Engineer: What chemical problem does this site pose?

Analyst: It is a mostly basic surface, with arginines, lysines and histidines around small polar and alanine patches, an exposed tyrosine and a few acids. A binder must pair charge with charge and still find greasy or flat places to bury side chains. The target is a tyrosine-type recombinase/integrase from Enterobacterales, a family that cuts and rejoins DNA.

Engineer: Here are the chains, first the target.
Target: SKNASLIDPPLVIQNCHAQKPPDTVSTLPTLKLAVKLILITMVRKTEFIMATWKEVDFSKGTWTIPSDRMKGSRSHVIYLPHQAQDLMVGLQMCAGGSDYLLPGRYSTSKPLSNAALNSVIDRAVAAAADAGENLQPLTVHDLRRTASTLLHEAGFPSDWIEKALAHEQKGVRAVYNKAEYSRQRAYMLQQWANMVDAWINGEHYDLVPFSPSAFEKWMNEQ
Starting binder: MTQEEKEELARRIARPYYKIARRMYKEYEERVENGELSEEEIDAELAKIEFIYNVTDAFLDDVYDGDLDVESPEDFLAFVADYYEKNFN

Analyst: All structures and binding effects discussed here are computed, not measured. Helices 1 and 2 of the binder supply nearly all the contacts.

Engineer: Take E7W/E29S/D62L. What do those acids do?

Analyst: Binder Glu7 pairs with target Arg145, Glu29 with Arg105 and Arg123, and Asp62 with Lys71. The mutant is predicted to impair binding, so the start remains the best design so far. Trp7 lies against His141 and Arg145, Leu62 against Lys71, and Ser29 holds nothing steadily. Losing three acids on a basic surface is the likely cause.

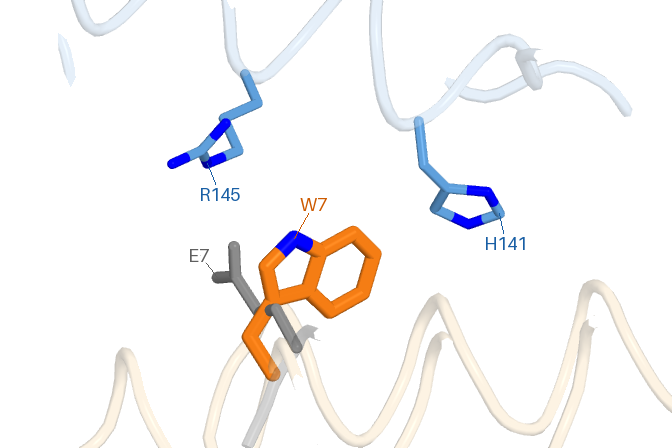
E7W, with the old side chain in gray, the new one in orange and target His141 and Arg145 in blue. Throughout, dashed lines are the polar contacts of just the one model drawn; a bond that most other predictions lack is treated as absent in the text.

Engineer: Next, Y28F/D57E, one mutation on each main helix.

Analyst: Tyr28 makes only slight contact with target Tyr106. Asp57 pairs with Lys45 and hydrogen-bonds to Asn114, while its backbone bonds to His141. The mutant is predicted to improve binding and becomes the best design so far. Phe28 now rests on Tyr106, and Glu57 keeps Lys45 and Asn114 while adding Asn118. A less polar ring and a longer acid plausibly help, but their shares are unknown.

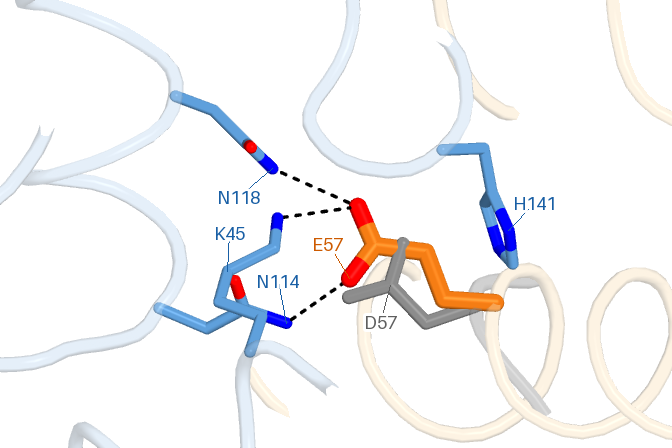
D57E beside target Lys45, Asn114, Asn118 and His141.

Engineer: And Y25V/E29L/L60S?

Analyst: On helix 1, Tyr25 covers target Ala115, Ala116 and Ser119 and hydrogen-bonds to Arg105; Glu29 pairs with Arg105 and Arg123. Leu60, on helix 2, touches His141. Predicted affinity is far lower, and the best design so far stands. The model no longer places the binder reliably, so there are no new contacts to read. Lost aromatic surface and lost charge are plausible reasons.

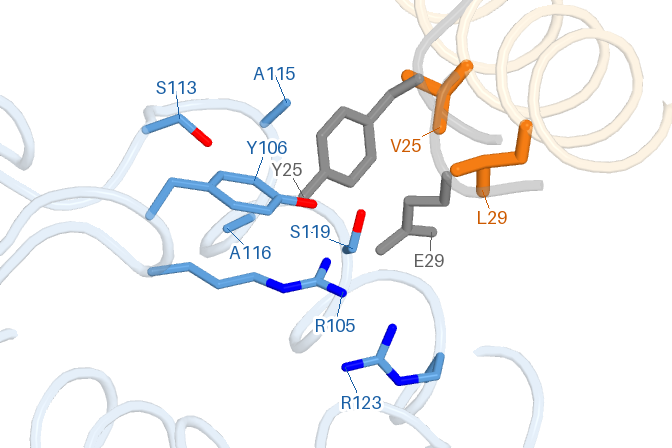
Y25V and E29L near target Arg105, Tyr106, Ser113, Ala115, Ala116, Ser119 and Arg123.

Engineer: What about F28Y/N54T?

Analyst: Phe28 rests on target Tyr106, and Asn54 on helix 2 hydrogen-bonds to Asn114. The mutant is computed to be unfavorable and is dropped. Thr54 keeps its hydrogen bond, but Tyr28 hardly meets Tyr106, and binder Ile42 and Leu46 lose their contact with it too. The added hydroxyl may suit this greasy cluster poorly.

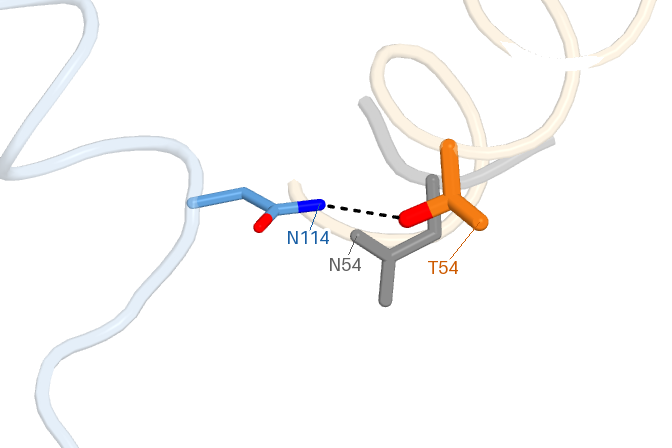
N54T beside target Asn114.

Engineer: Now E50H/D65L, both on helix 2.

Analyst: Glu50 sits against target Ser113 and Asn114, its side chain hydrogen-bonding to the backbone of Asn114 and Ala115. Asp65 pairs with Arg44 and Lys71 and hydrogen-bonds to His167. The mutations are predicted to destabilize the complex severely; the best design so far is unchanged. No dependable placement survives. Leucine cannot pair with the basic residues around position 65, which may contribute.

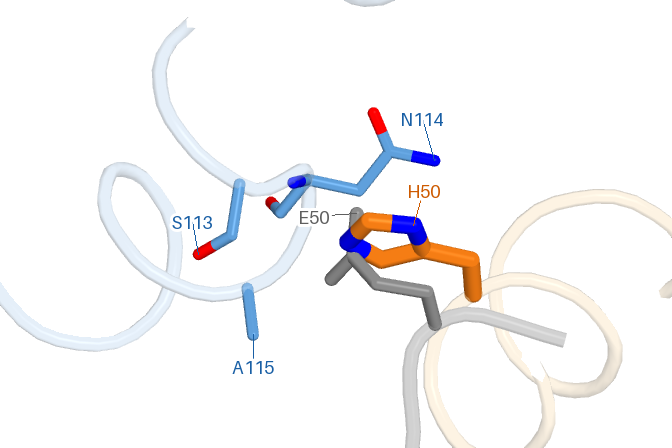
E50H beside target Ser113, Asn114 and Ala115.

Engineer: Would Y25K/D65V behave differently?

Analyst: The same Tyr25 and Asp65 contacts are at stake. Binding is predicted to be greatly diminished, and the mutant is set aside. Again the binder has no trustworthy position. Lys25 would bring positive charge towards target Arg105, while Val65 removes an acid from a basic pocket; either could hurt.

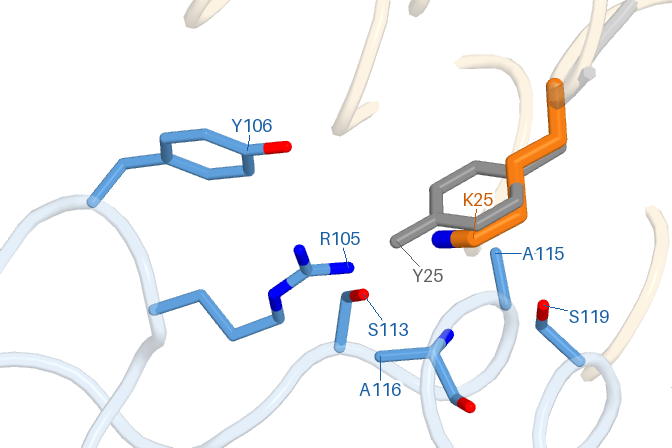
Y25K laid onto the earlier design's position, with target Arg105, Tyr106, Ser113, Ala115, Ala116 and Ser119.

Engineer: Consider R22K/E50D/Y64F.

Analyst: Arg22, on helix 1, pairs with target Asp122. Glu50 holds the Ser113 to Ala115 stretch, and Tyr64, late in helix 2, lies on His141. The mutant is predicted to boost binding and becomes the best design so far. Lys22 still touches Asp122 but without a clear salt bridge; Asp50 and Phe64 keep the old contacts. Binder Arg11 gains a salt bridge with Asp142. These contacts don't show which mutation matters.

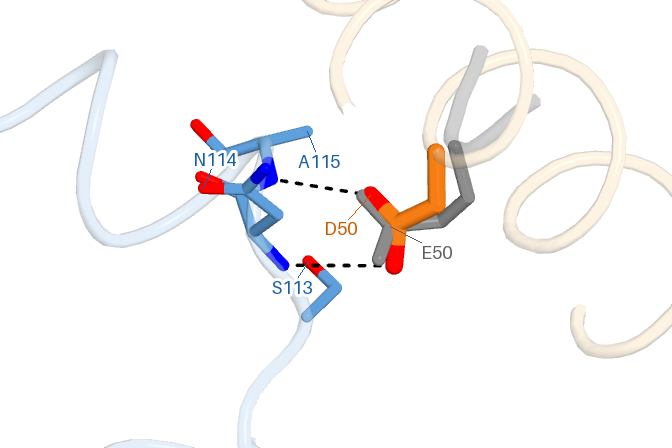
E50D beside target Ser113, Asn114 and Ala115.

Engineer: Then I42V/D82Y.

Analyst: Ile42, at the start of helix 2, rests on target Tyr106; Asp82, on helix 3, has no steady contact. Predicted affinity is essentially unchanged, so the best design so far stays. Val42 still covers Tyr106, and Tyr82 touches nothing steadily. Swapping one branched greasy side chain for another probably changes little.

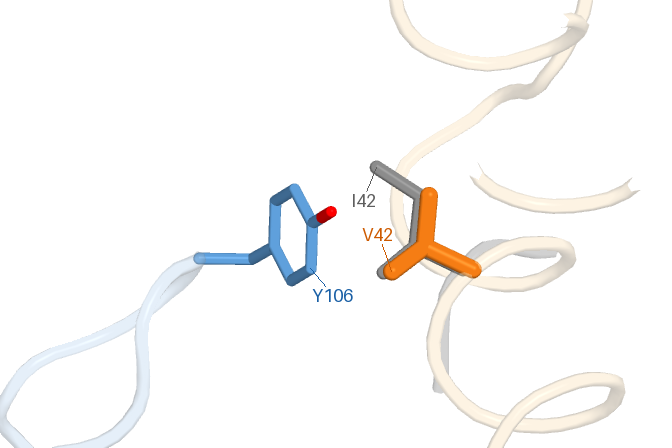
I42V beside target Tyr106.

Engineer: How about Y17F/F64L?

Analyst: Tyr17, on helix 1, has no steady target contact, and Phe64 lies on His141. The mutant is predicted to stabilize the complex and is the new best design so far. Phe17 remains out of contact. Leu64 stays on His141, and its backbone now hydrogen-bonds to Arg145. That bond may help, though the two mutations are not separated.

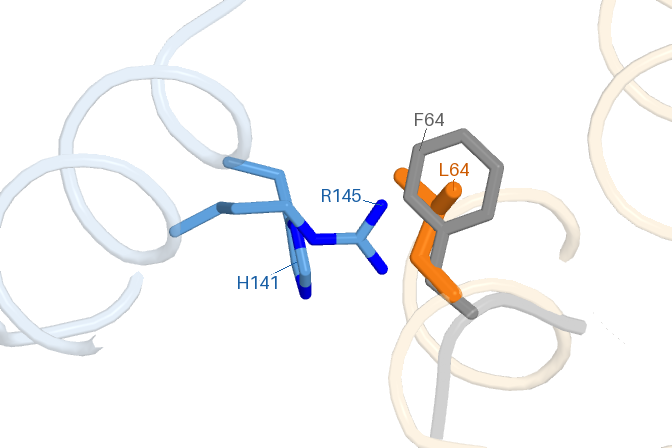
F64L beside target His141 and Arg145.

Engineer: Try F28Y/I42L/L64Y.

Analyst: Phe28 and Ile42 both rest on target Tyr106; Leu64 has the His141 and Arg145 contacts just described. The mutant is predicted to impair binding and is not kept. Tyr28 again makes little contact, Leu42 has none that is steady, and Tyr64 keeps His141 without the backbone bond to Arg145. Weaker cover over Tyr106 is a likely factor.

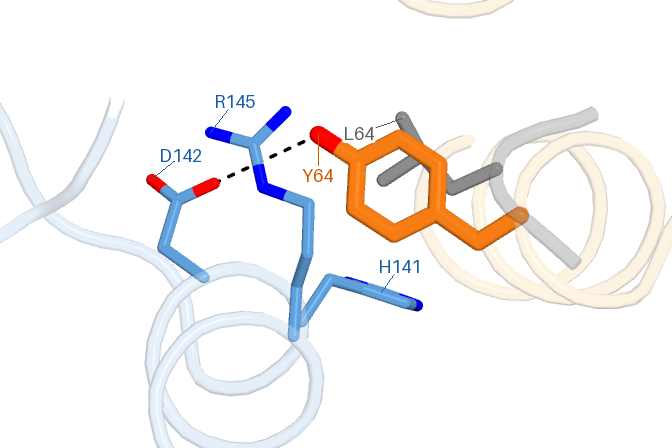
L64Y beside target His141, Asp142 and Arg145.

Engineer: And K22D/F28Y?

Analyst: Lys22 lies on target Asp122, and Phe28 on Tyr106. Predicted affinity is lower, leaving the best design so far in place. Asp22 sets one acid near another, and Tyr28 once more loses its hold on Tyr106. Repulsion at position 22 probably adds to the cost.

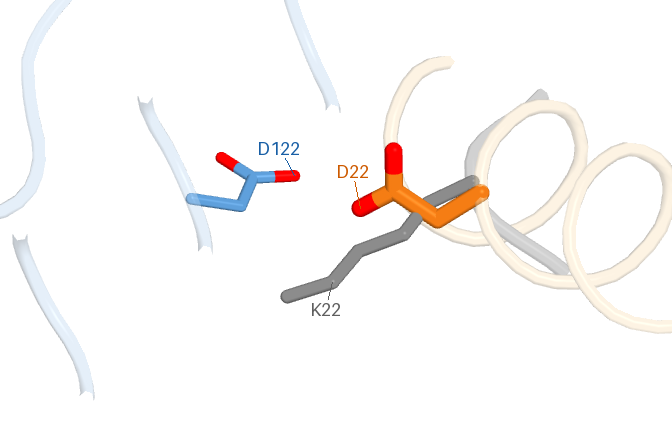
K22D beside target Asp122.

Engineer: What of K22L/D50N/D65T?

Analyst: Lys22 touches target Asp122, and Asp50 bonds to the backbone of Asn114 and Ala115. Asp65 pairs with Arg44 and Lys71 and hydrogen-bonds to His141 and His167. The mutant is computed to be unfavorable and goes no further. Leu22 still touches Asp122, Asn50 keeps only the bond to Ala115, and Thr65 just grazes Lys71 and His167. The missing charge at 65 is a reasonable suspect.

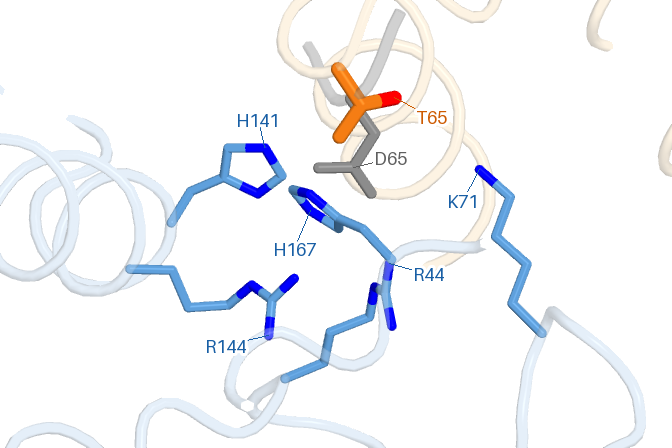
D65T near target Arg44, Lys71, His141, Arg144 and His167.

Engineer: Y25F/E57P keeps the ring at 25. What follows?

Analyst: Tyr25 covers the alanine patch and hydrogen-bonds to target Arg105; Glu57 pairs with Lys45 and bonds to Asn114 and Asn118. The mutant is predicted to impair binding drastically, and the best design so far holds. The binder's placement is lost. Proline tends to break helices and removes the acid, so Phe25 cannot be judged separately.

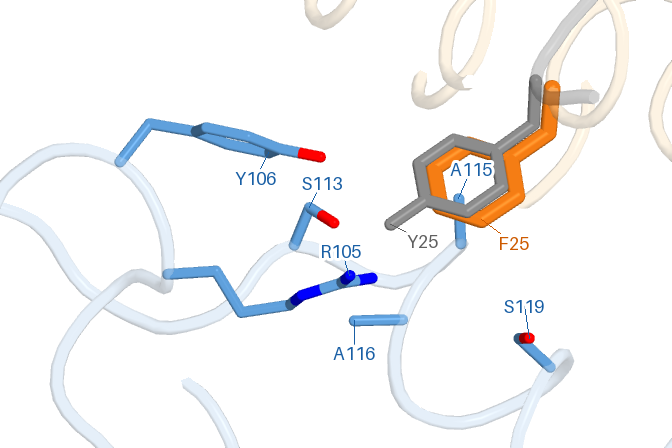
Y25F near target Arg105, Tyr106, Ser113, Ala115, Ala116 and Ser119.

Engineer: Now E29D/Y53A/E57D, which shortens three side chains.

Analyst: Glu29 pairs with target Arg105 and Arg123, Tyr53 on helix 2 covers Ala115 and Asn118, and Glu57 has the contacts above. Predicted affinity is much lower, so the mutant is rejected. Asp29 loses Arg123, Ala53 touches only Asn114, and Asp57 keeps Lys45 and Asn114 but not Asn118. Reduced reach and bulk fit the result.

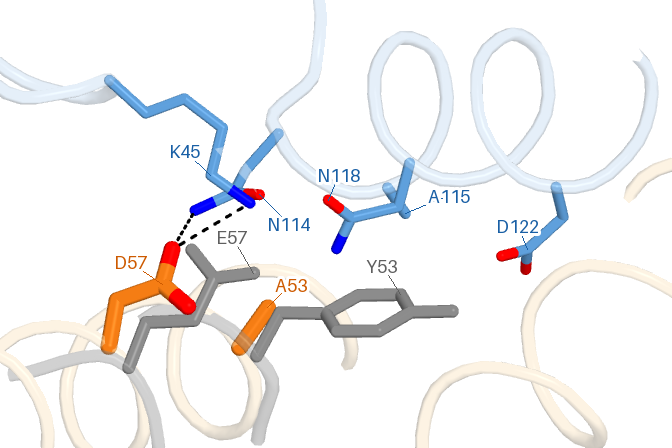
E57D and Y53A near target Lys45, Asn114, Ala115, Asn118 and Asp122.

Engineer: Does K22R/Y25G/L64E fare any differently?

Analyst: It changes the contacts to target Asp122, the alanine patch with Arg105, and His141 with Arg145. It is predicted to destabilize the complex badly, and the best design so far remains. Arg22 does form a salt bridge with Asp122, and Glu64 hydrogen-bonds to His141, but Gly25 touches nothing steadily. The gap left by Tyr25 is the likeliest problem.

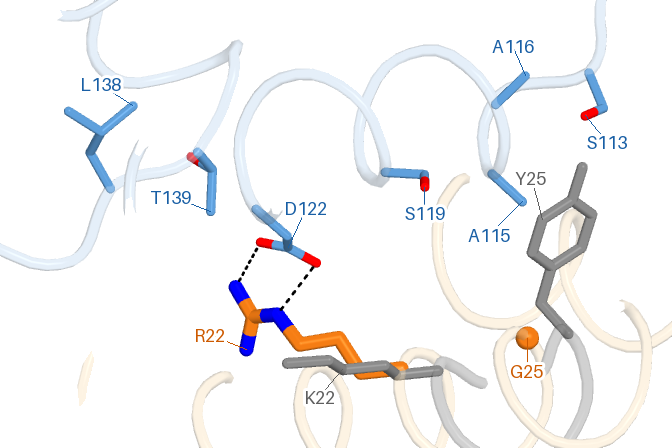
Y25G and K22R near target Ser113, Ala115, Ala116, Ser119, Asp122, Leu138 and Thr139.

Engineer: Next is I49F/Y53A.

Analyst: Ile49, on helix 2, makes slight contact with target Ala115, while Tyr53 covers Ala115 and Asn118. Binding is predicted to be strongly diminished; nothing is carried forward. Phe49 finds no steady contact, and Ala53 reaches only Asn114. Lost bulk at 53 is a plausible reason, with Phe49's share unresolved.

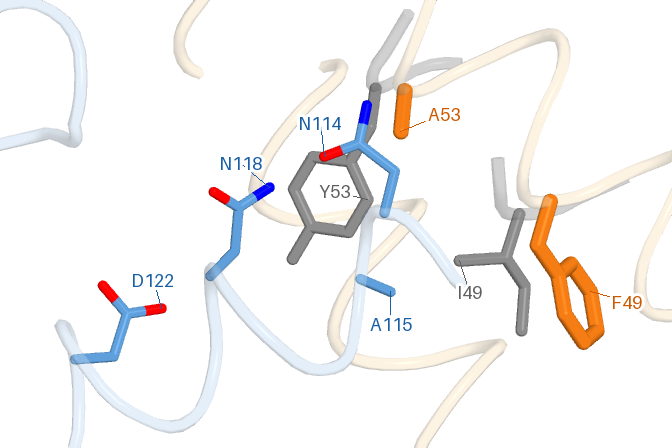
Y53A and I49F near target Asn114, Ala115, Asn118 and Asp122.

Engineer: And R11H/Y53L?

Analyst: Arg11, on helix 1, pairs with target Asp142 but sits near the like-charged Arg145; Tyr53 has the same role as before. The mutant is predicted to bind about as well as the best design so far, which is retained. His11 makes no steady contact, while Leu53 covers Asn114 and Ala115. Leucine probably supplies enough greasy bulk where alanine does not.

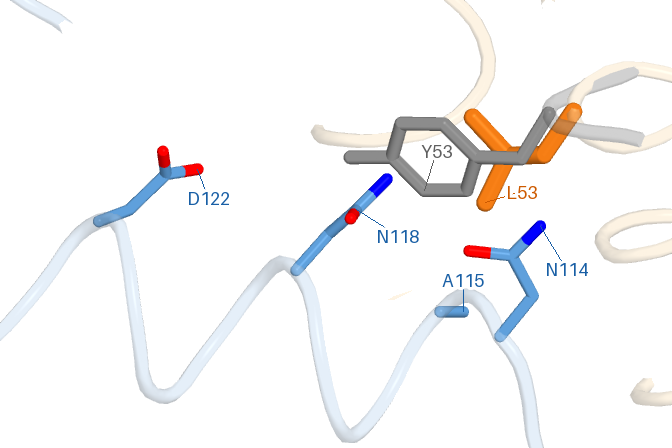
Y53L near target Asn114, Ala115, Asn118 and Asp122.

Engineer: What does E57Q/D65E do?

Analyst: Glu57 pairs with target Lys45 and bonds to Asn114 and Asn118; Asp65 serves Arg44, Lys71, His141 and His167. The mutant is computed to be highly unfavorable, so the best design so far stays. Gln57 bonds to His141 but loses its three former partners. Glu65 pairs with Arg44, Lys71 and Arg144 yet gives up both histidines. Losing the charge at 57 likely matters; the longer acid at 65 may also fit less well.

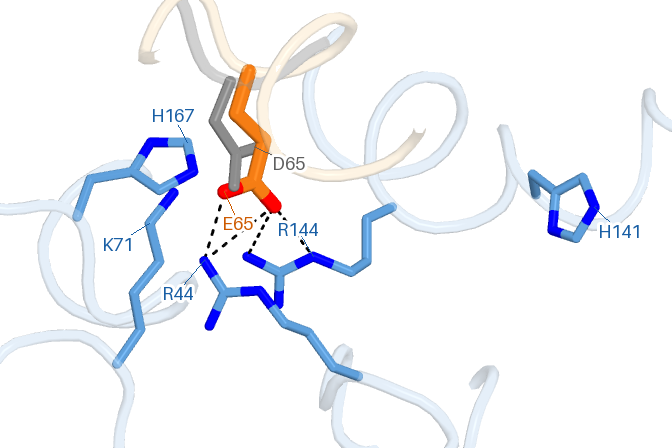
D65E near target Arg44, Lys71, His141, Arg144 and His167.

Engineer: Which design stands at the end?

Analyst: The one that took up Y17F/F64L, after Y28F/D57E and R22K/E50D/Y64F. Its predicted affinity is far higher than the start's.
Final binder: MTQEEKEELARRIARPFYKIAKRMYKEFEERVENGELSEEEIDAELAKIDFIYNVTEAFLDDVLDGDLDVESPEDFLAFVADYYEKNFN

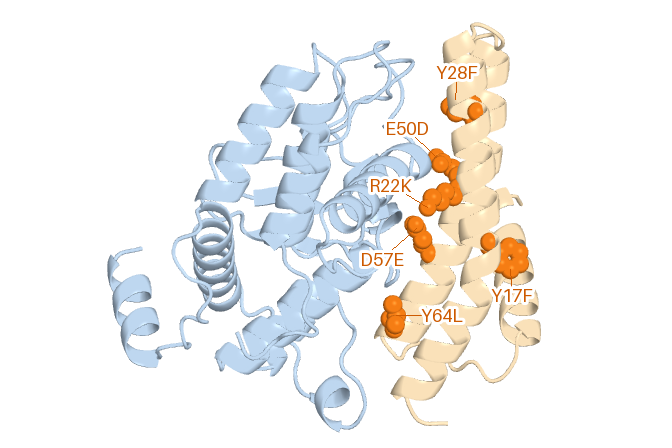
The whole final complex, target in pale blue and binder in pale orange, with side chains that differ from the start as orange spheres.

Engineer: So what does this target want from a binder?

Analyst: The predictions favor acids facing its basic residues. Position 57 favors glutamate, for Lys45 and the nearby asparagines; aspartate, glutamine and proline all appear in losing mutants. Position 65 favors aspartate: leucine, valine, threonine and glutamate all accompany losses. Glutamate at 29 is likewise best kept, and aspartate at 50 suits the backbone of Asn114 and Ala115.

Between the charges, the binder needs cover. Tyrosine at 25 is the safest choice over the alanine patch, since every mutant that replaces it does far worse, though always alongside other mutations. Position 53 wants bulk, tyrosine or leucine rather than alanine. Phenylalanine at 28 looks better than tyrosine against Tyr106, with isoleucine or valine at 42 beside it. Leucine at 64 suits His141.

Avoid an acid at 22, facing Asp122; lysine serves there. Most mutations were tested together, so these preferences are firmer as a pattern than as separate effects.